Client: My target is the [ribosomal protein bS18]-alanine N-acetyltransferase from Pseudomonadota: MSDVDVASAADAMMRPMEKGDIPTVMKIELLAYPQPWEVQVMEKCLQTTHYHCFVLEVAGKIEGYLFMSVVVGEMHILNICISPSIQGKGWGRELLHRTFDLAANQYQANMCFLEVRPSNTSALALYESEGFSEIGMRKNYYPASNGREDALVMAKSIIS

My starting design is a 63-residue minibinder: MYELYFDETPEEYLKRNLGERIRYLKKLKKRGKFKKVEKLLKKIEKKYKKYFDVEKFLEKIDE

Modelled complex:
């Protein structure tokens, strides 16, 4: 499933994350990632001035989230996730599009950066299809079950 | 995503990320996106000139 249809997208709302959302976000994080963030990392993000955190509600239920930073017109996606319960239905692309709109319109961001594991081939394919380009690598950046894994650094221009 | 920088200043942020930024702008330049490169550099220059020598940053893009 490559895209969410217009009617389903109309049932979705992206709103600022609140401290009370963190337990729900953390449940999704634990299901989605073998090396999840810790609760205190998420709490620190909410308290950090240049970090901006959002939830995606679908039909009134938190089904995704975004942690990002914006510094001097440059945005980094720190953590972006769609609940496993709705994966494979185009919601990842939808959340990315909402992220770009938010960054451009509310935060005046010109460029977007992220890191991704080379082994996360579905995320790589999505990012490439959405205009991200590989621009570098951070060696042994991520923990992994058999040592460490490199991070691919990807970039996208938000200005047209 | 794995290493977070909660107390980073704009200058520290730029220094840490300079190489990757240069690589991205070079890639845009090779693809013929000259106006986009110009727009991005103007925005950087306007925001950053009090922190670092933007002309040296621009010179690295041509390397």
């Amino acid at each position: 499933m490559s895209d969410v249809d217009v009617a389903s997208a109309a049932d979705a709302m992206m709103r600022p994350m609140e401290k009370g959302d963190i337990p729900t976000v953390m449940k999704i994080e634990l299901l989605a990632y073998p090396q999840p963030w810790e609760v205190q990392v998420m709490e620190k993000c909410l308290q950090t001035t240049h970090y901006h955190c959002f939830v995606l509600e679908v039909a009134g239920k938190i089904e995704g989230y975004l942690f990002m930073s914006v510094v001097v017109g440059e945005m980094h996606i720190l953590n972006i996730c769609i609940s496993p319960s709705i994966q494979g239905k185009g919601w990842g692309r939808e959340l990315l599009h909402r992220t770009f709109d938010l960054a451009a319109n509310q935060y005046q961001a010109n460029m977007c950066f992220l890191e991704v594991r080379p082994s996360n081939t579905s995320a790589l394919a999505l990012y490439e299809s959405e205009g991200f380009s590989e621009i570098g690598m951070r060696k042994n950046y991520y923990p992994a079950s058999n040592g460490r894994e490199d991070a691919l650094v990807m970039a996208k221009s938000i200005i047209s | 995503m794995y290493e977070l920088y909660f107390d980073e200043t704009p200058e520290e942020y730029l220094k840490r990320n300079l190489g990757e930024r240069i690589r991205y702008l070079k890639k845009l330049k090779k693809r013929g996106k000259f106006k986009k490169v110009e727009k991005l550099l103007k925005k950087i220059e306007k925001k950053y000139k009090k922190y670092f020598d933007v002309e040296k940053f621009l010179e690295k893009i041509d390397e």

Where does it sit?

Consultant: The binder's opening loop lies against target W37, L78, Y141 to P143 and a patch from K44 to Y51. Its first helix crosses the target's strands, meeting E74, H76, F113 and I135, and its second reaches target V72, N110, M111, S157 and I159. All structures and binding changes here are computed predictions, not experimental observations.

Client: Each round mutates the best design so far, the parent sequence. What is the expected binding outcome of F6->A + R31->F?

Consultant: Probably greatly diminished binding. In the parent, loop residue F6 rests against target K44, C45, T48 and Y51, while R31 in the first helix hydrogen-bonds to target S133. Alanine lacks the ring and phenylalanine cannot make that bond, so either mutation could be responsible. The variant has no reliable pose to inspect.

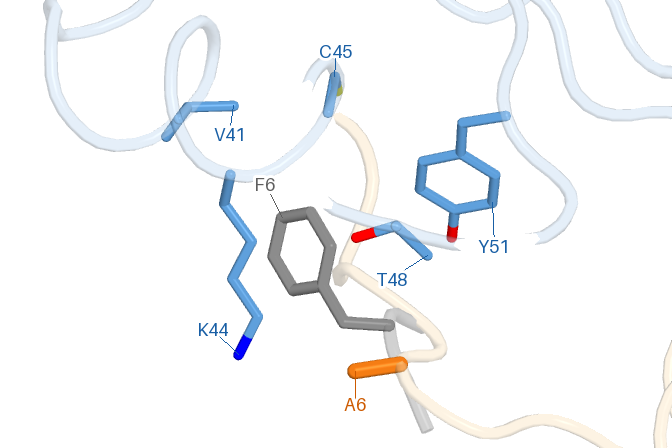
F6->A beside target K44, C45, T48 and Y51, with the old side chain gray, the new one orange and target residues blue. Here and below, any dashes link polar atoms that lie close in one sampled model; a bond that most other predictions lack is treated as absent in the text.

Client: Compared with the parent sequence, does R16->I improve binding?

Consultant: No, predicted binding declines sharply. R16, in the first helix, sits near target R138, so removing a like charge might seem helpful. The contacts don't explain the loss, and the variant's placement is uncertain.

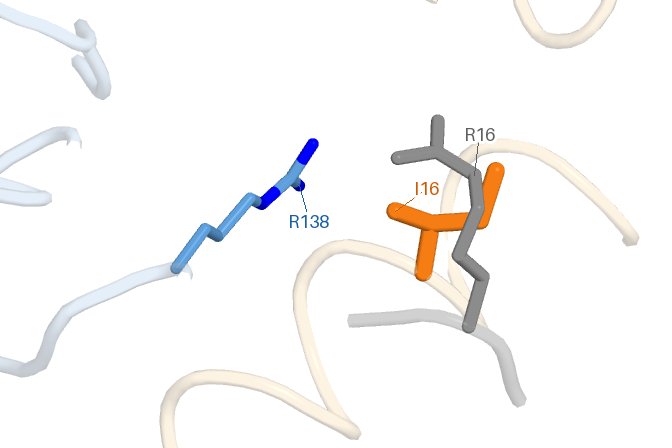
R16->I beside target R138.

Client: Does F6->L + K36->R weaken or strengthen the grip?

Consultant: It weakens the predicted grip, leaving no dependable pose. Leucine may cover the target patch around Y51 less well than a ring does, but the second helix also changes, where K36 touches target S157.

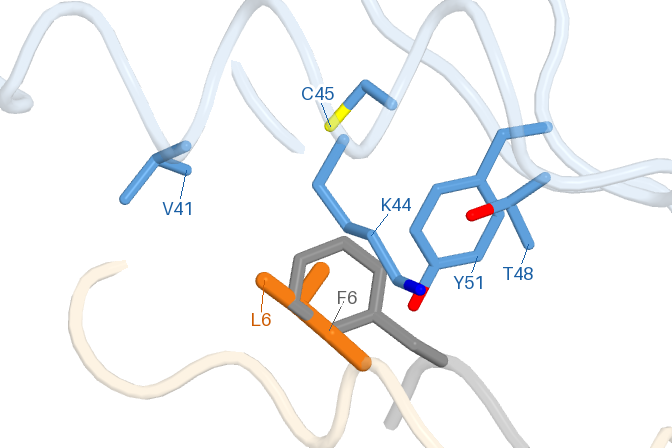
F6->L beside target K44, C45, T48 and Y51.

Client: Does Y5->R make the binder stickier?

Consultant: No, it is predicted to be less sticky. Loop residue Y5 makes backbone hydrogen bonds with target H50 and Y51. Arginine could in principle keep those, so without a trustworthy pose the cause is unclear.

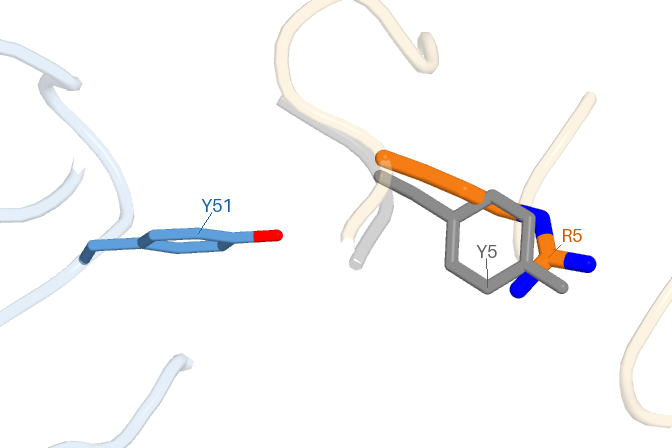
Y5->R beside target Y51.

Client: What is the expected outcome of N17->G?

Consultant: Probably diminished binding. N17 only grazes target H76 and R138, and the variant cannot be placed reliably. Glycine's flexibility may destabilize the first helix, where it sits.

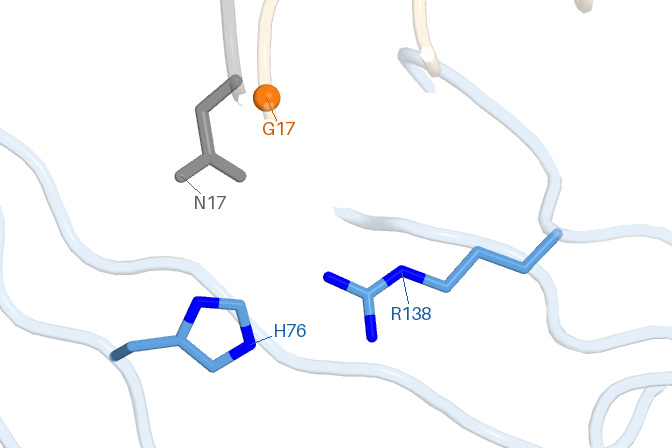
N17->G beside target H76 and R138.

Client: Does M1->L + F6->Q + R21->F improve on the parent?

Consultant: No, computed binding falls steeply. M1 has a backbone hydrogen bond to target W37, F6 covers its patch, and R21 in the first helix touches target F113 and forms a salt bridge with E74. The new contacts are uncertain, but losing the ring or the charge pair could be costly.

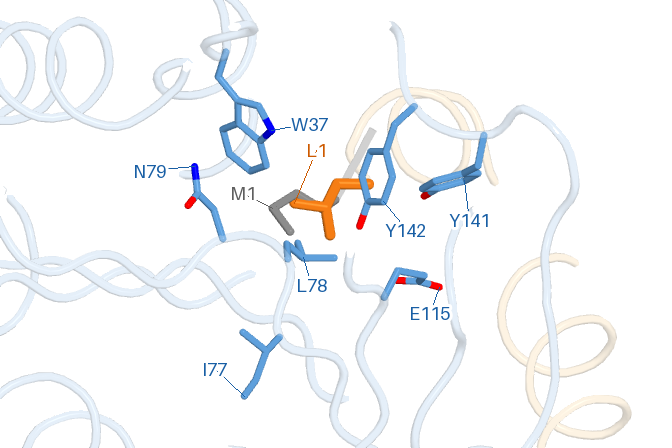
M1->L beside target W37, L78 and Y141.

Client: Does Y24->M weaken or strengthen the grip?

Consultant: It greatly weakens the modelled grip. From the first helix, Y24 nestles against target M111, I135, A155 and K156 and hydrogen-bonds to the backbone of S157. No clear pose emerges with methionine, whose flexible chain may be a poor substitute for a broad, flat ring.

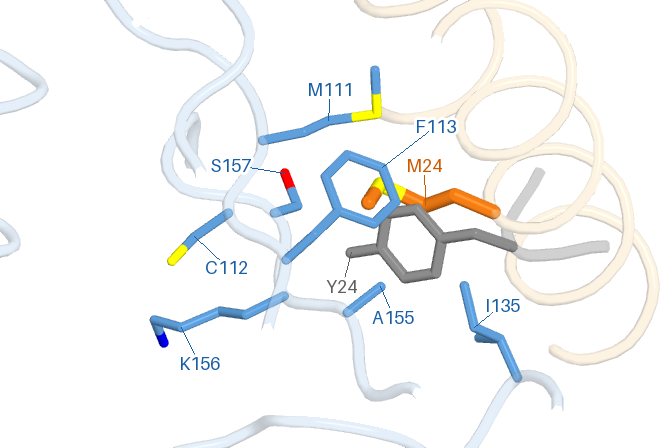
Y24->M, laid onto the parent's pose, beside target M111, I135, A155 and S157.

Client: Does E20->D make the binder stickier?

Consultant: Yes, much stickier in the prediction. Aspartate keeps this first-helix position's salt bridge to target R138 and adds packing against F113 and I135. Binder R16 also no longer sits close to target R138. The shorter side chain plausibly lets the helix settle more snugly. This becomes the parent sequence.

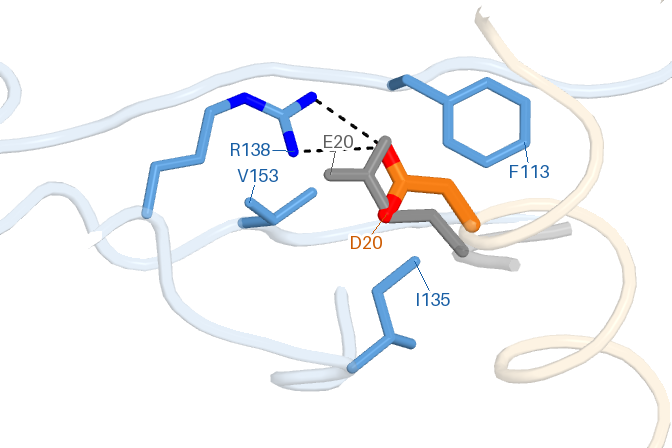
E20->D beside target F113, I135 and R138.

Client: What should I expect from Y2->F + K39->G + K43->H?

Consultant: Probably diminished binding. F2 keeps the loop's contacts with target Y141 to P143, and H43 still hydrogen-bonds to target N110. G39, however, loses a bond to the backbone of target S160 and most contact with I159. Glycine may also loosen the second helix, though its effect isn't isolated.

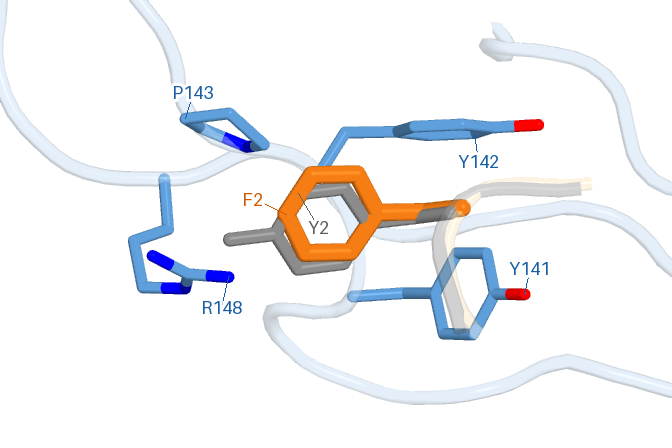
Y2->F beside target Y141, Y142 and P143.

Client: Does F6->L + Y13->Q bind better than the parent?

Consultant: No, predicted binding declines sharply. L6 touches only target V41 and Y51. In the first helix, Y13 lies against target V71, V72, E74 and H76, whereas Q13 keeps just V71 and bonds to S69. The binder shifts, and its first two residues lose backbone bonds to target L78 and Y141, suggesting that one or both rings hold it in register.

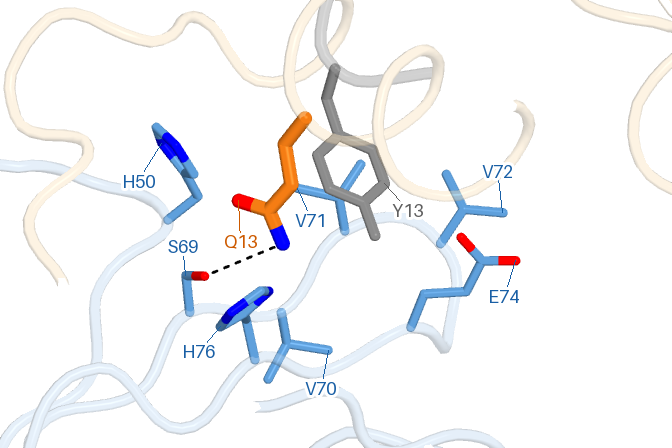
Y13->Q beside target S69, V71, E74 and H76.

Client: Does Y24->F + K36->E loosen or tighten the grip?

Consultant: It tightens the predicted grip. F24 keeps the ring's packing but gives up hydrogen bonding to target S157, while E36 gains a bond to that serine. Binder I44 also meets target M111, and binder K47 bonds to the backbone of target Q108. Either mutation may supply the benefit, and both carry forward.

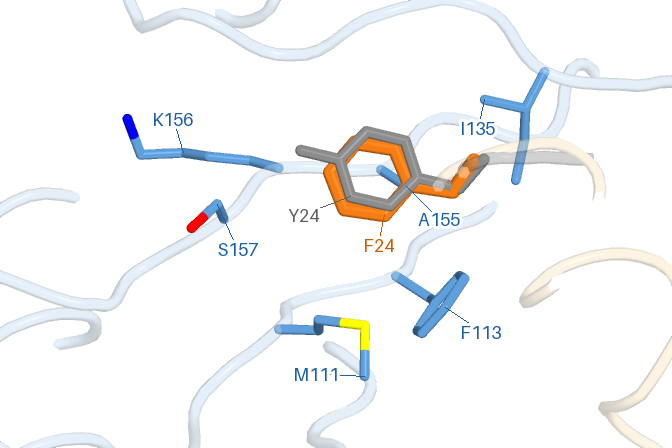
Y24->F beside target M111, I135, A155 and S157.

Client: Is the binder stickier with Y5->H + Y13->H + F24->Y?

Consultant: No, it is computed to be far less sticky. H5 loses the backbone bond to target H50, H13 loses contact with target H76, and binder E3 loses its backbone bond to target Y141. Y24 regains its bonds to target S157, apparently without making up for those losses.

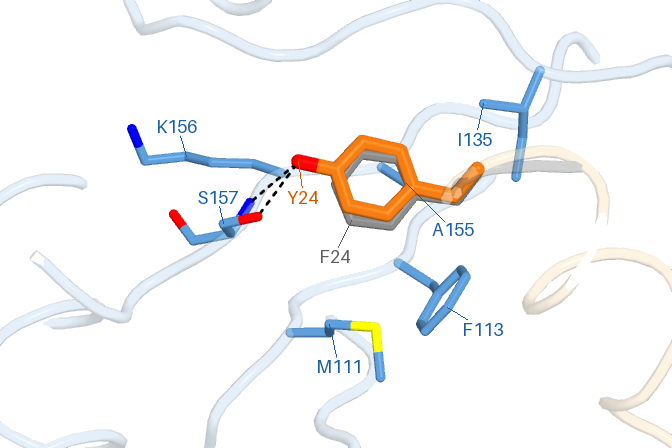
F24->Y beside target M111, I135, A155 and S157.

Client: What is the expected outcome of R21->K + F24->Q?

Consultant: Probably much poorer binding, with no settled pose. Lysine could in principle preserve the salt bridge to target E74, while glutamine puts a polar group where F24 meets target M111, I135 and A155. I suspect the lost ring, but the effects aren't separated.

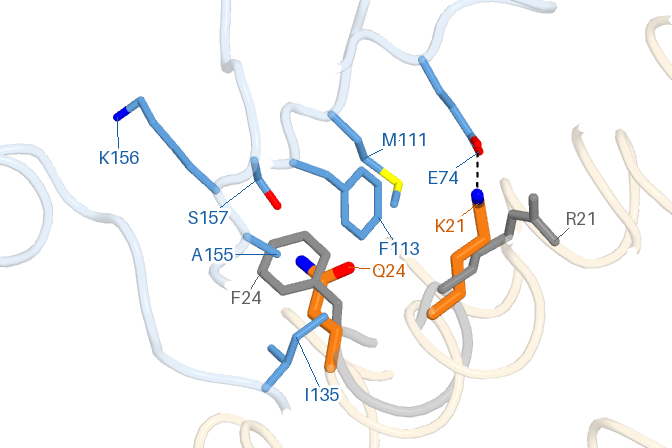
R21->K + F24->Q beside target E74, M111, I135 and A155.

Client: Does Y13->W + R23->V improve on the parent?

Consultant: No, modelled binding drops a long way. W13 still touches target V71, E74 and H76 but loses tyrosine's hydrogen bonds to the latter two. Along the same helix, V23 touches target I135 without arginine's bond to its backbone. Packing alone seems not to replace these polar links.

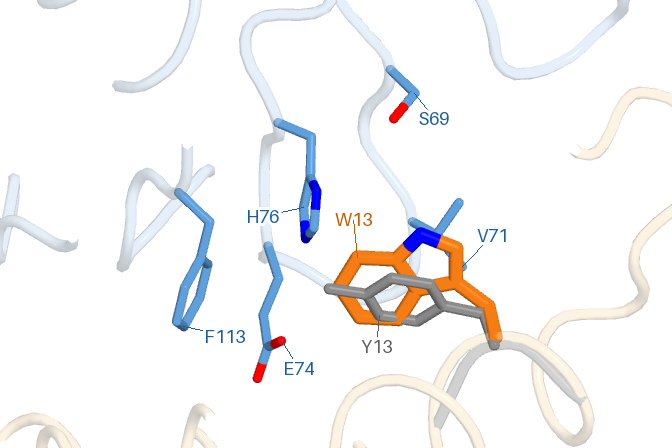
Y13->W beside target V71, E74 and H76.

Client: Does E38->N + K43->E + Y48->A weaken or strengthen the grip?

Consultant: It strengthens the predicted grip, so all three second-helix mutations join the parent sequence. Position 38 has no lasting target contact either way. E43 stays against target N110 but leaves I159, and A48 loses target E74 and barely reaches V72. Binder K47 switches its hydrogen bond from target Q108 to N110. These contacts don't readily explain the gain.

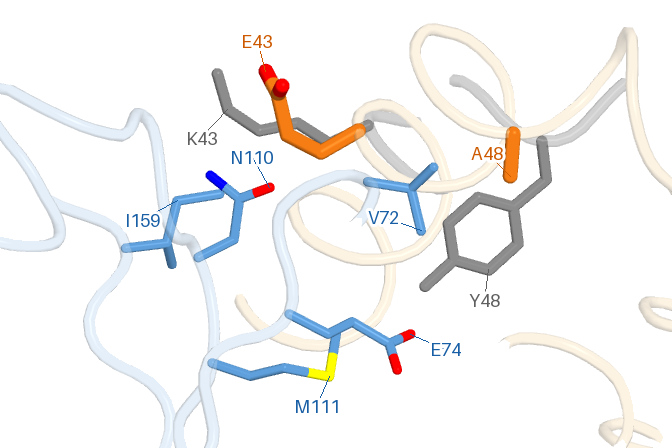
K43->E + Y48->A beside target V72, E74, N110 and I159.

Client: Does Y13->F + K39->L + E43->N make it stickier?

Consultant: No, less sticky by prediction. Lacking the hydroxyl, F13 loses the hydrogen bonds to target E74 and H76. L39 keeps target I159 but loses the bond to S160, and N43 still touches target N110. The missing hydroxyl is a plausible cause, though not an isolated one.

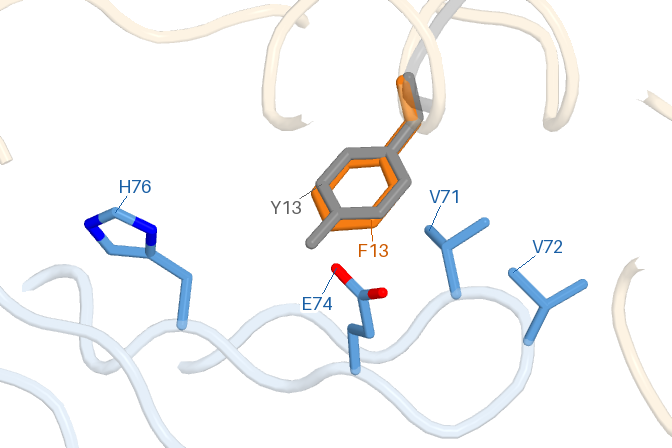
Y13->F beside target V71, V72, E74 and H76.

Client: What should I expect from F24->Y + E36->Q?

Consultant: Probably unchanged binding, so the parent stays. Y24 regains hydrogen bonds to target S157 as Q36 loses one. The changes may offset each other, or either ring may simply suit this surface.

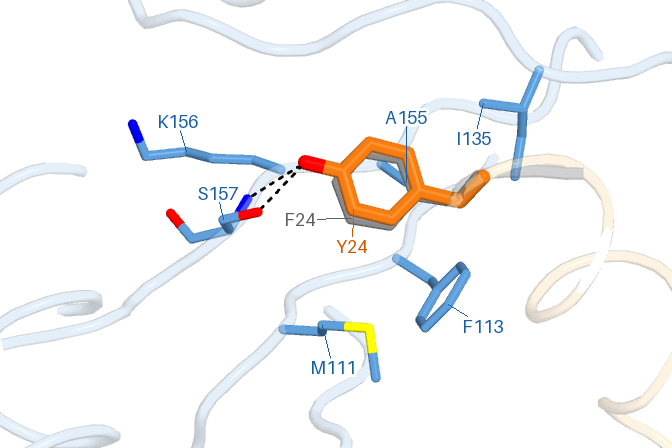
F24->Y beside target M111, I135, A155 and S157.

Client: Does K39->Q bind better than the parent?

Consultant: No, predicted binding is on a par, and the parent is kept. Q39 still rests against target I159 but drops the bond to the backbone of S160, which suggests that bond contributes little.

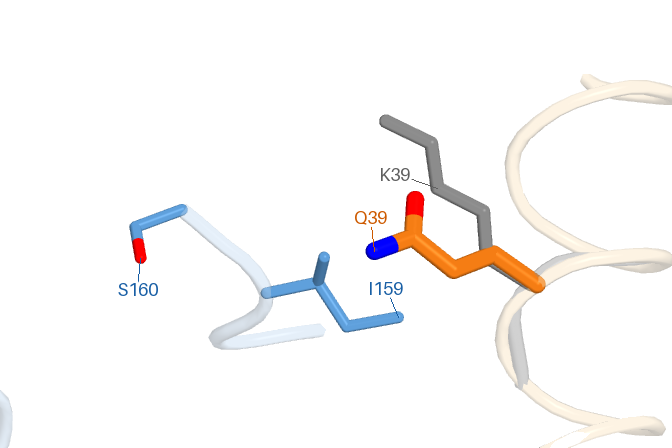
K39->Q beside target I159 and S160.

Client: Which design is best overall?

Consultant: The one carrying E20->D + Y24->F + K36->E + E38->N + K43->E + Y48->A, predicted to bind far better than the start, with a confidently modelled interface: MYELYFDETPEEYLKRNLGDRIRFLKKLKKRGKFKEVNKLLKEIEKKAKKYFDVEKFLEKIDE

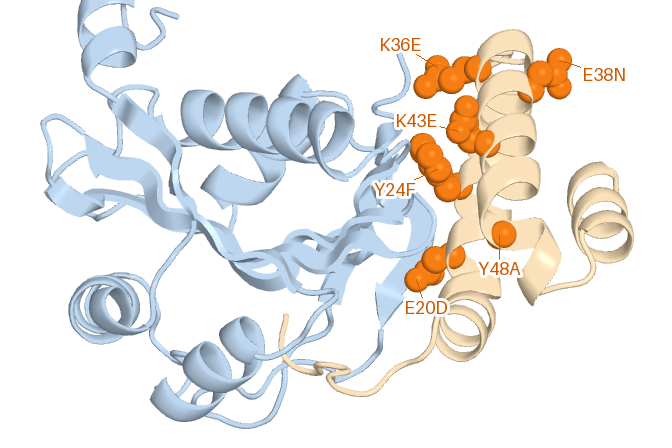
The final complex, with the target pale blue, the binder pale orange and side chains that differ from the start as orange spheres.

Client: What does this target want from a binder?

Consultant: The predictions favor three aromatic anchors. Phenylalanine at binder position 6 covers target K44, C45, T48 and Y51. Tyrosine at 13 combines packing with hydrogen bonds to target E74 and H76. Phenylalanine or tyrosine at 24 covers target M111, I135 and A155. The case for 6 and 13 is less direct, because they only change alongside other positions.

Around those anchors, the clearest preference is for aspartate over glutamate at 20, pairing with target R138 next to F113 and I135. The favored design also keeps R21 paired with target E74, R23 bonded to the backbone of target I135, and the opening loop's backbone bonds to target H50, Y51 and Y141. The second helix looks more tolerant, accepting glutamate at 36 and 43, glutamine at 39 and alanine at 48.

The predictions argue against nonaromatic replacements at the anchors, other rings at 13 and glycine at helical positions 17 or 39. They also disfavor Y5->R and R16->I, even though the contacts alone make those mutations look harmless.